# A Helicobacter STAS Domain and the Binder Built Against It

Let's start with an aspartate. The target is a STAS domain-containing protein from Helicobacter, and most of the charged side chains it turns toward the binder are lysines and arginines. An acid in that company stands out. Every structure and every outcome I'll describe was computed; nothing was measured.

Target sequence: MKLEAQLLEDNQIKITCTGKYKPQRDRMEFKNFFCSTLTQYPQSKSVVVSFEQPNIDMNILGLLLKFIKIDSYEIHLLVLHYSCFRMLEDLYLLEKFNVKYQKVSV

Starting binder: SKSKEEIVEIFQRLLEQPKERNIEALKESGESPEEVAKEIIEEAFIEFQDFFWENNPEEDVDEDDYDEALREQVRAARRFYRELLEELREEEEA

The two are predicted to dock like this:
Amino acid sequence: MKLEAQLLEDNQIKITCTGKYKPQRDRMEFKNFFCSTLTQYPQSKSVVVSFEQPNIDMNILGLLLKFIKIDSYEIHLLVLHYSCFRMLEDLYLLEKFNVKYQKVSV
Amino acid sequence: SKSKEEIVEIFQRLLEQPKERNIEALKESGESPEEVAKEIIEEAFIEFQDFFWENNPEEDVDEDDYDEALREQVRAARRFYRELLEELREEEEA
């Protein structure tokens, strides 16, 4: 799993999560990277997270929801797999995460 | 270590345990039955994440079993949503 962060215009943070996600190996790394990135840019309360993976770890969803509900973050998800979009829809989370499906060619 | 079945059971328990307390608070806010059900599902995810990190359990679940557990959690959330809406609407009409 590869994680990158950048600050966009209008103080929006973009985090890109690419490659294969293995829960036992990568879950803690994601949490540490996400939290560290937010600490690095404390004036930003809007985050875009791009997920290349076909689904999203339930612990990651819970972490992101906690930041929305407790710390008043606005979080947008970009998902590259339709199966990930459908899972979020089935969980009634499309509106909460402002989810967009970004189809990848090839 | 946690199996696929144990992971799903933890999530199912979190959907049910806070239900009565959350429902009363949300009904006082004037939220719709749909909004109440969604809030409970969201809280279950947050509590699942908190429980997992606080207890730091080792998971002995491969990628296929993990994906199956996630699918079962989706099914549990959807079943909970439908059943709670039916229950809340029956209370309104009673």

That aspartate is the target's Asp90, and the starting binder met it with Arg78 on helix 3. Helix 2 faced the basic ground: its Glu42, Glu43 and Asp50 paired with target lysines, while its Phe45 lay among the target's Met58, Leu61, Leu65 and Leu91. Each trial altered the baseline, the best design so far, and replaced it only if predicted to bind better.

## Trial 1: D50R and E63K

Both substitutions reversed a charge. The binder's Asp50, on helix 2, formed a salt bridge with the target's Lys66, and its Glu63, on helix 3, formed one with the target's Lys20.

The D50R, E63K variant's predicted binding fell far short of the baseline, which stayed. Neither new side chain could be placed with confidence. Positive charges set near lysines probably repelled them, though the trial can't divide the blame.

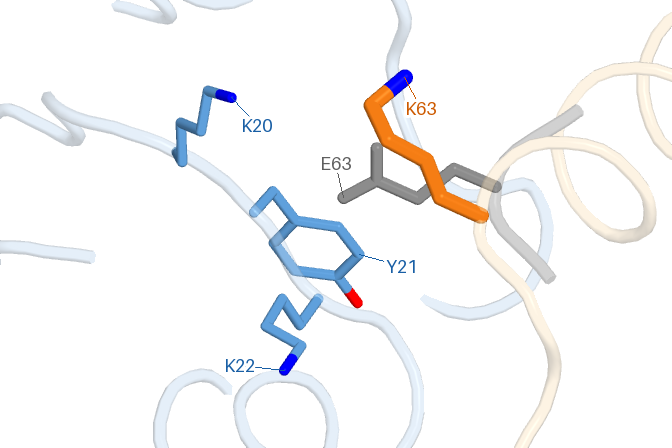
Close-up of E63K near the target's Lys20, Tyr21 and Lys22, with the old side chain gray, the new one orange and the target's residues blue. The close-ups each come from a single predicted structure, whose polar contacts are dashed; some don't hold up in repeat predictions, and the text doesn't count them.

## Trial 2: E63S and R78K

Glu63 was changed again, this time to a small neutral residue. On the same helix, the binder's Arg78 held the target's Asp90 by a salt bridge and a hydrogen bond to its backbone.

Predicted binding was what we examined, and the result was a large loss relative to the baseline, which was kept. Ser63 found no lasting partner. Lys78 kept the salt bridge but not the hydrogen bond. Serine has no charge to offer Lys20, which may be part of the reason.

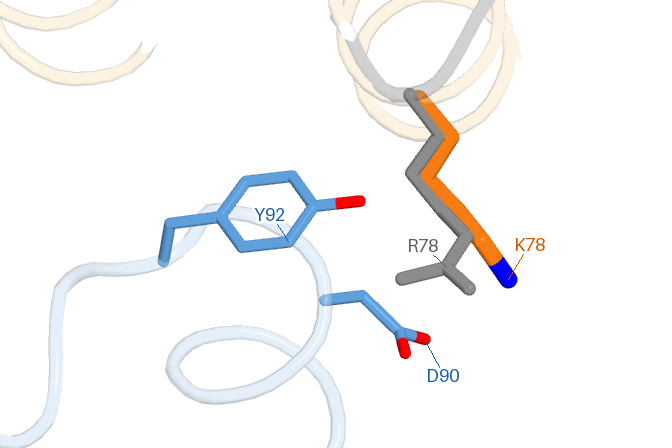
Close-up of R78K with the target's Asp90 and Tyr92.

## Trial 3: F48I, F52L, D67P and L70A

On helix 2, the binder's Phe48 touched the target's Asn59, and Phe52 touched Arg27 and Asn59. On helix 3, Leu70 reached Asn55, Met58 and Met87, while Asp67 only grazed Asn55.

Next to the baseline, this variant was predicted to bind far worse, and it was dropped. Ile48 and Pro67 had no steady contact, Leu52 kept only Asn59, and Ala70 just brushed Met58. Smaller side chains probably left less surface buried, but four changes came together.

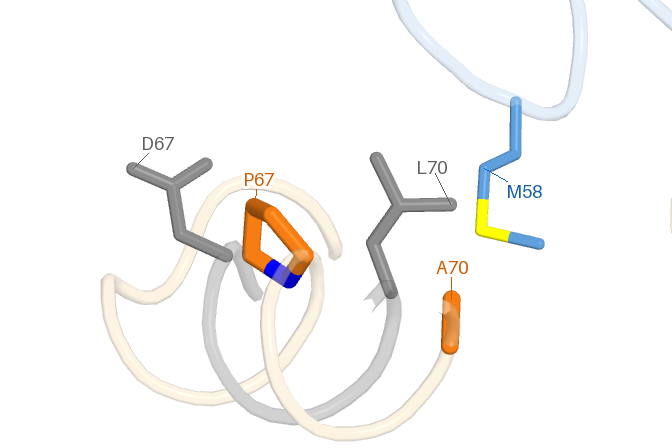
Close-up of L70A and D67P near the target's Met58, with the old binder laid onto the new pose.

## Trial 4: D50V, Q73S, R78N and Y81H

Asp50 and Arg78 still held their salt bridges to the target's Lys66 and Asp90. On helix 3, the binder's Gln73 lay against the target's Met58, and Tyr81 against its Tyr92.

These four substitutions modified the binder, and its predicted affinity fell sharply. The baseline stood. None of the new side chains had a dependable position, so there are no contacts to interpret. Swapping two charged partners for neutral ones may have contributed.

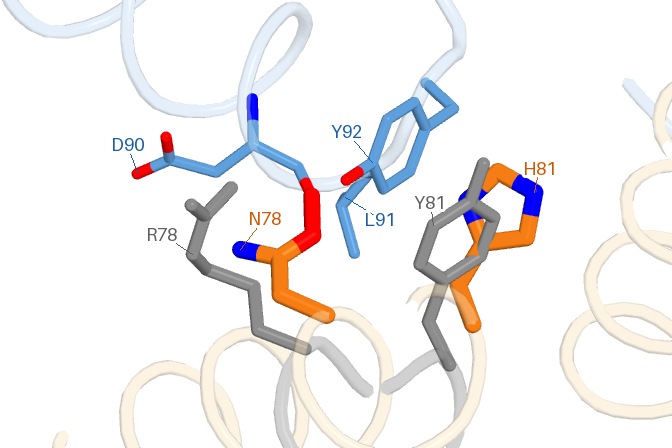
Close-up of R78N and Y81H with the target's Asp90, Leu91 and Tyr92.

## Trial 5: Q49Y and D60Y

The binder's Gln49, on helix 2, sat against the target's Asn59, Gly62 and Leu63. Asp60, in the loop between helices 2 and 3, had no steady contact.

The Q49Y, D60Y variant was predicted to outperform the baseline, and it became the new one. Tyr49 now touched the target's Lys31, Gly62, Leu63 and Lys66. Tyr60 settled among Pro23, Arg27, Asp57 and Asn59, with a hydrogen bond to Asp57 and another from its own backbone to Gln24. Two larger aromatic side chains probably covered more of the target, though their shares can't be separated.

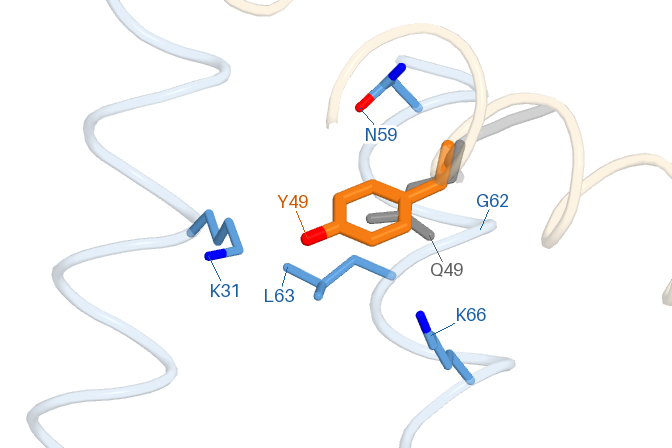
Close-up of Q49Y with the target's Lys31, Asn59, Gly62, Leu63 and Lys66.

## Trial 6: I46V, Y49T, E58L and Y60N

Both new tyrosines were replaced. So were the binder's Ile46, on helix 2 against the target's Leu65 and Lys66, and Glu58, a loop residue that skimmed Gln24 and Arg27.

The prediction for binding was a large loss relative to the baseline, which carried on. Val46 kept both its contacts and Leu58 gained Pro23. Thr49, however, lost Lys31, Leu63 and Lys66, and Asn60 merely grazed Gln24. Losing two aromatic rings is the likeliest explanation.

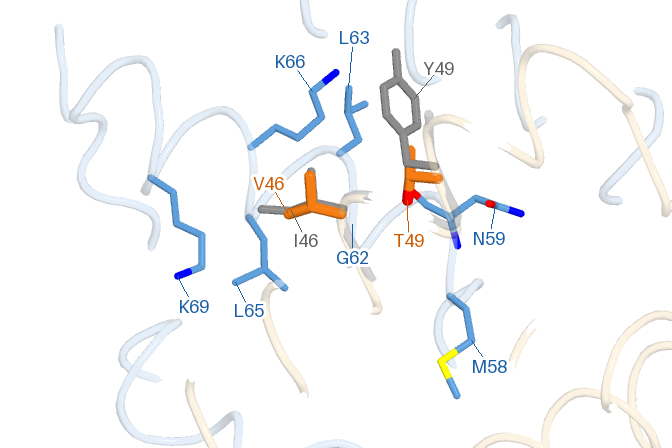
Close-up of Y49T and I46V with the target's Met58, Asn59, Gly62, Leu63, Leu65, Lys66 and Lys69.

## Trial 7: F11M and F52V

The binder's Phe11, on helix 1, rested on the target's Met58. Phe52, on helix 2, now had only light contact with Arg27 and Asn59.

Next to the baseline, the F11M, F52V variant was predicted to bind much worse, so it went no further. Met11 touched Met58 more weakly, and Val52 was as lightly engaged as Phe52 had been. Elsewhere, Tyr60 lost Pro23 and its backbone hydrogen bond to Gln24. These shifts don't fully explain so large a drop.

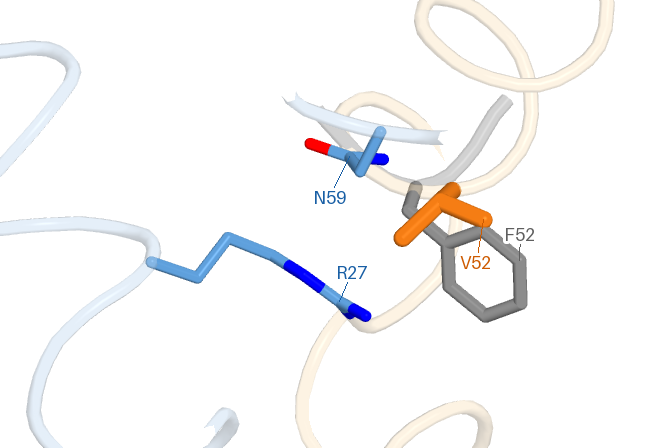
Close-up of F52V with the target's Arg27 and Asn59.

## Trial 8: E42D, F45M, Y49R and F52H

All four sites are on helix 2. The binder's Glu42 bridged the target's Lys69 and Lys96; Phe45 touched Met58, Leu65, Leu91 and Leu93; Tyr49 and Phe52 were as in the baseline.

With these substitutions, the binder's predicted affinity fell steeply, and the baseline was retained. The model gave no trustworthy placement for any of the four. Arg49 would bring positive charge toward Lys31 and Lys66, a plausible source of trouble.

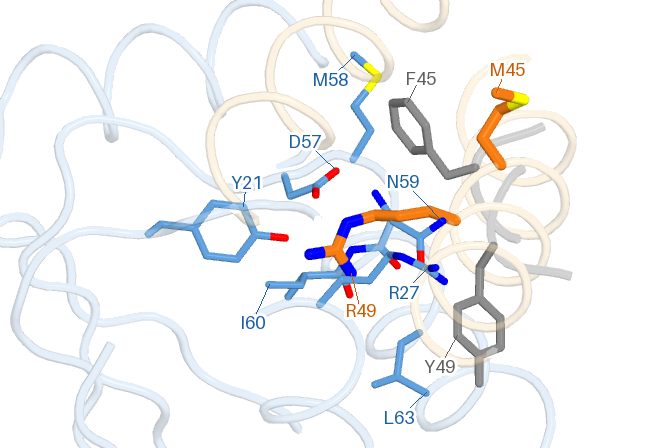
Close-up of Y49R and F45M, the variant laid onto the earlier design's pose, with the target's Tyr21, Arg27, Asp57, Met58, Asn59, Ile60 and Leu63.

## Trial 9: F11Y and Y60V

Phe11 still rested on the target's Met58, and Tyr60 still held its loop site with contacts to Pro23, Arg27, Asp57 and Asn59.

The F11Y, Y60V variant was predicted to underperform the baseline, which remained. Tyr11 kept Met58. Val60 kept Pro23 and touched Gln24, but lost Arg27, Asp57, Asn59 and both hydrogen bonds. Valine has neither the ring nor the hydroxyl, which probably matters here.

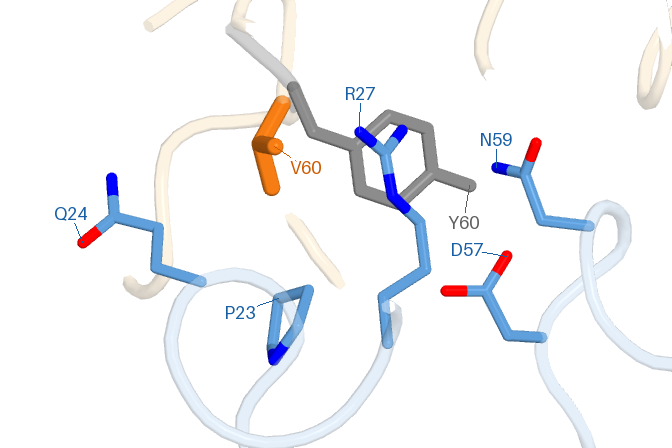
Close-up of Y60V with the target's Pro23, Gln24, Arg27, Asp57 and Asn59.

## Trial 10: P57R and L70V

The binder's Pro57, in the loop, made a backbone hydrogen bond to the target's Arg27. Leu70 touched Asn55, Met58 and Met87.

For predicted binding, the result was rough parity with the baseline, which was not replaced. Arg57 had no steady contact, and Val70 kept only Asn55. In return, the binder's Glu54 gained a salt bridge with Lys66 and its Asp67 a hydrogen bond to Asn55, which may have offset the losses.

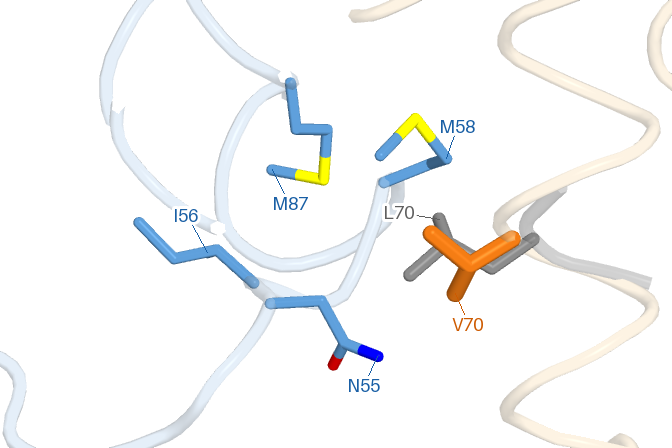
Close-up of L70V with the target's Asn55, Ile56, Met58 and Met87.

## Trial 11: K38Y and V61E

The binder's Lys38, on helix 2, lay against the target's Tyr92. Val61, in the loop, touched Pro23 and made a backbone hydrogen bond to Gln24.

Next to the baseline, this variant was predicted to bind far worse, and it was set aside. Tyr38 kept Tyr92 and added Lys96, but Glu61 only skimmed Gln24. A charged side chain probably suits the spot beside Pro23 less well than a hydrophobic one.

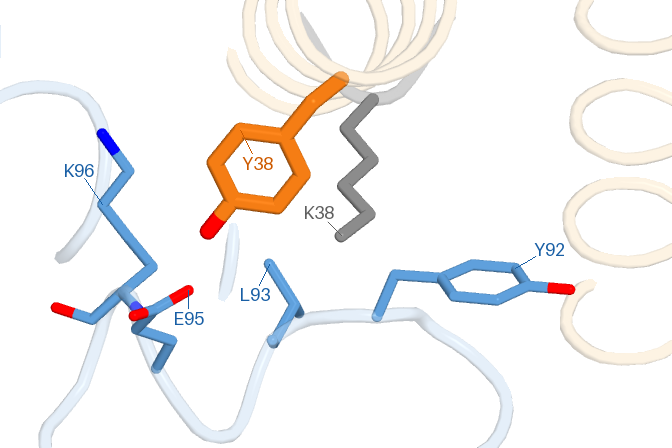
Close-up of K38Y with the target's Tyr92, Leu93, Glu95 and Lys96.

## Trial 12: N56E, P57G, E59G and Q73K

Three substitutions fell in the loop, where the binder's Asn56 grazed the target's Arg27, Pro57 hydrogen-bonded to it through its backbone, and Glu59 grazed Gln24. The fourth replaced Gln73, which lay against Met58.

So modified, the binder lost much of its predicted affinity, and the baseline held. Glu56 and Gly57 only brushed Met28, while Gly59 and Lys73 had no steady contact. Tyr60 also lost Pro23 and its hydrogen bond to Asp57. Two glycines may have made the loop too flexible.

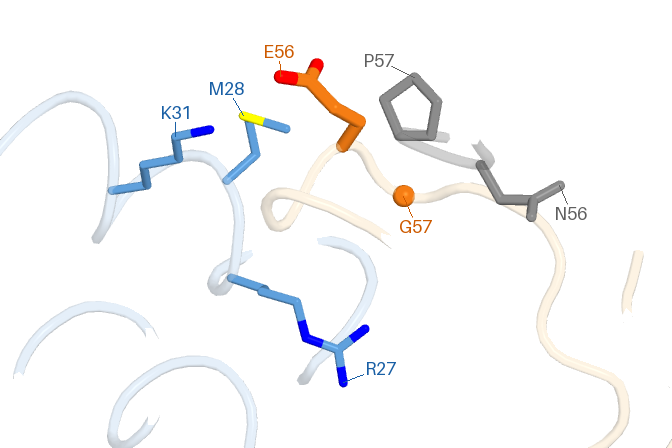
Close-up of P57G and N56E with the target's Arg27, Met28 and Lys31.

## Trial 13: Y60L and R78K

Tyr60 and Arg78 were both revisited, each with its baseline contacts intact.

The Y60L, R78K variant was predicted to underperform the baseline, so nothing changed hands. Leu60 touched only Arg27. Lys78 kept the salt bridge with Asp90 but not the backbone hydrogen bond. Leucine's side chain can't hydrogen-bond to Asp57, a likely part of the loss.

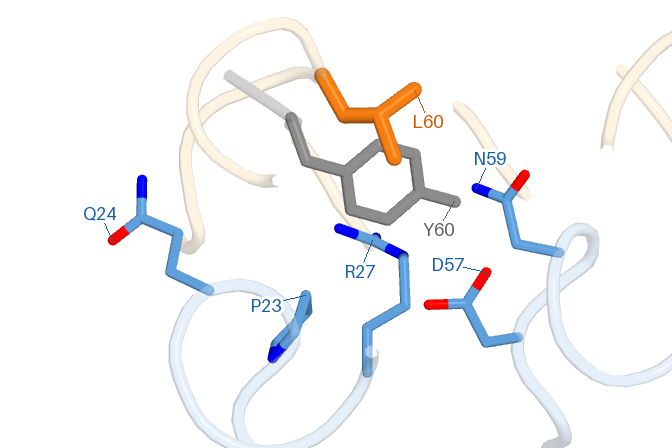
Close-up of Y60L with the target's Pro23, Gln24, Arg27, Asp57 and Asn59.

## Trial 14: E58K and Y81W

Glu58 had only light loop contacts with the target's Gln24 and Arg27. Tyr81, on helix 3, lay against Tyr92.

Predicted binding came out about level with the baseline, which stayed. Lys58 still grazed Gln24, and Trp81 kept Tyr92 while adding a hydrogen bond to it. One aromatic residue seems able to stand in for another here.

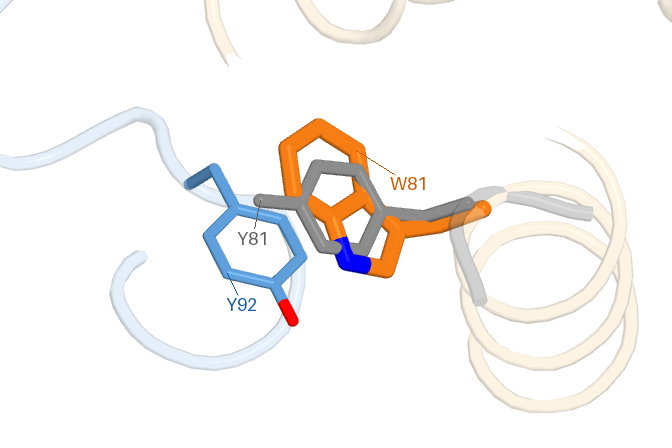
Close-up of Y81W with the target's Tyr92.

## Trial 15: E43R, Y49F, V61I and R78K

The binder's Glu43, on helix 2, made a salt bridge with the target's Lys69. Tyr49, Val61 and Arg78 held their baseline contacts.

Next to the baseline, this variant was predicted to bind about equally well, and it was not carried forward. Phe49 kept all four of Tyr49's neighbors. Ile61 kept Pro23, Lys78 kept its salt bridge, and Arg43 had no steady partner. At position 49, the ring appears to matter more than the hydroxyl.

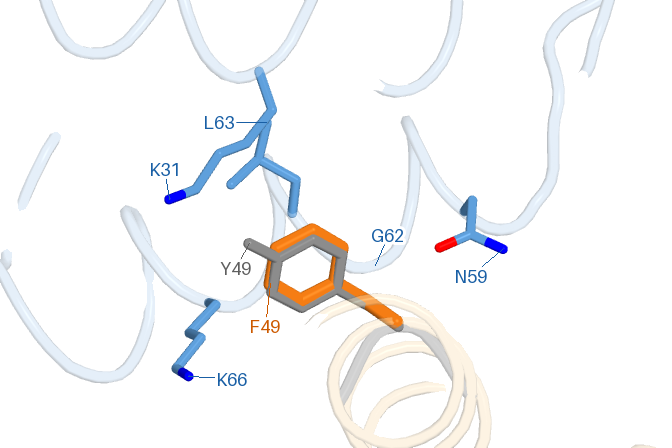
Close-up of Y49F with the target's Lys31, Asn59, Gly62, Leu63 and Lys66.

## Trial 16: F45I, W53E, N56E and E68D

On helix 2, the binder's Phe45 sat among the target's Met58, Leu65, Leu91 and Leu93, and Trp53 lay against Met28 and Lys31. Asn56 grazed Arg27, and Glu68, on helix 3, had no steady contact.

With these four substitutions, the binder's predicted affinity rose, and the variant became the baseline. Ile45 touched Met58, Leu61 and Leu65. Glu53 formed salt bridges with Arg27 and Lys31. Glu56 and Asp68 changed little. An acid between two basic residues is a sensible contributor, but the gain belongs to the set.

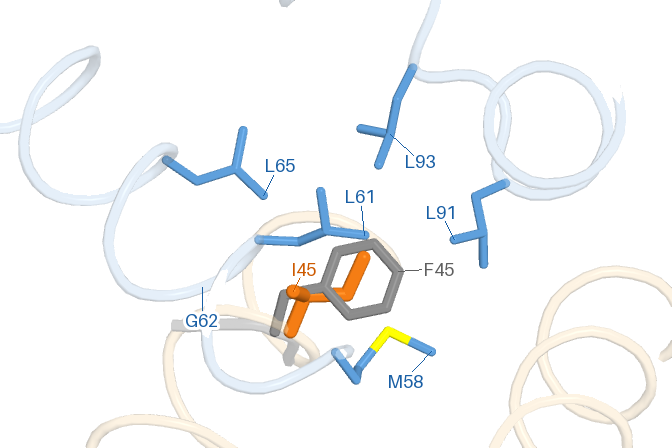
Close-up of F45I with the target's Met58, Leu61, Gly62, Leu65, Leu91 and Leu93.

## Trial 17: F48L and R78L

In the new baseline, the binder's Phe48 touched the target's Met58 and Asn59. Arg78 kept its salt bridge with Asp90, though no longer the backbone hydrogen bond.

The F48L, R78L variant was predicted to fall far below the baseline, which stayed. Leu48 kept Met58 but lost Asn59. Leu78 lay against Asp90 and Tyr92 with no charge to offer the acid, which probably hurt.

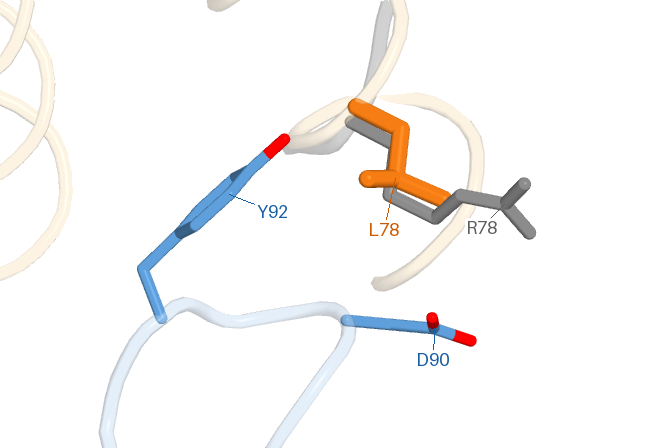
Close-up of R78L with the target's Asp90 and Tyr92.

## Trial 18: A37L and E42Q

Both sites are on helix 2. The binder's Ala37 had no steady contact, while Glu42 made salt bridges with the target's Lys69 and Lys96.

The result for predicted binding was approximate parity with the baseline, which was kept. Leu37 still touched nothing steadily. Gln42 gave up both salt bridges but reached Leu65, Leu93 and Lys96, and the added leucine contacts may have compensated.

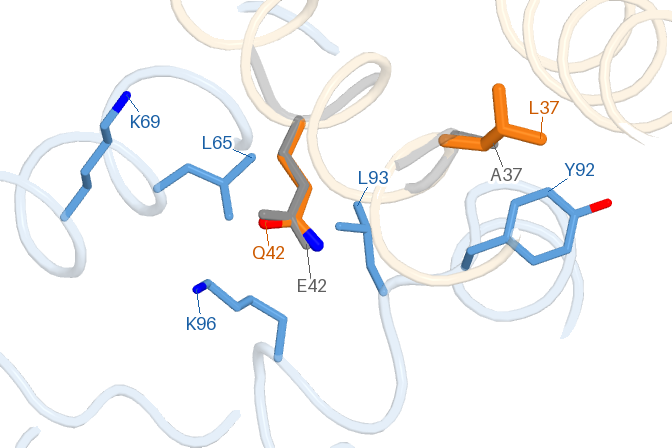
Close-up of E42Q and A37L with the target's Leu65, Lys69, Tyr92, Leu93 and Lys96.

## The Overall Best

The best design was the baseline set in trial 16, which also carries Tyr49 and Tyr60 from trial 5. It was predicted to bind far better than the starting binder.

Final binder: SKSKEEIVEIFQRLLEQPKERNIEALKESGESPEEVAKEIIEEAIIEFYDFFEENEPEEYVDEDDYDDALREQVRAARRFYRELLEELREEEEA

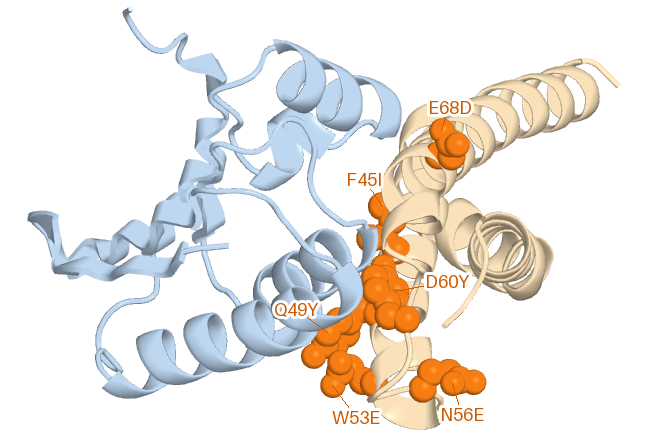
The whole final complex, with the target pale blue, the binder pale orange and the side chains that differ from the start shown as orange spheres.

## What This Target Wants From a Binder

The predictions favor acids on helix 2 facing the target's basic residues. Asp50 answers Lys66, and both trials that replaced it did badly, though never alone. Glu53 answers Arg27 and Lys31. Position 42 is more forgiving, since glutamine held level there.

Position 78 favors a positive charge for Asp90. Lysine appeared in one variant that matched the baseline, while the neutral replacements came only in poor ones.

Aromatic residues are favored at 49, where phenylalanine served as well as tyrosine, and at 81, where tryptophan did. At 60, tyrosine looks best: asparagine, valine and leucine all came with losses. Between these, position 45 accepts isoleucine against Met58, Leu61 and Leu65, position 70 accepts leucine or valine, and position 61 accepts valine or isoleucine.

What to avoid is positive charge aimed at the lysines, glycines in the loop, and trimming Phe48 or Phe52. Those cautions come from grouped substitutions, so they're best held as leanings rather than rules.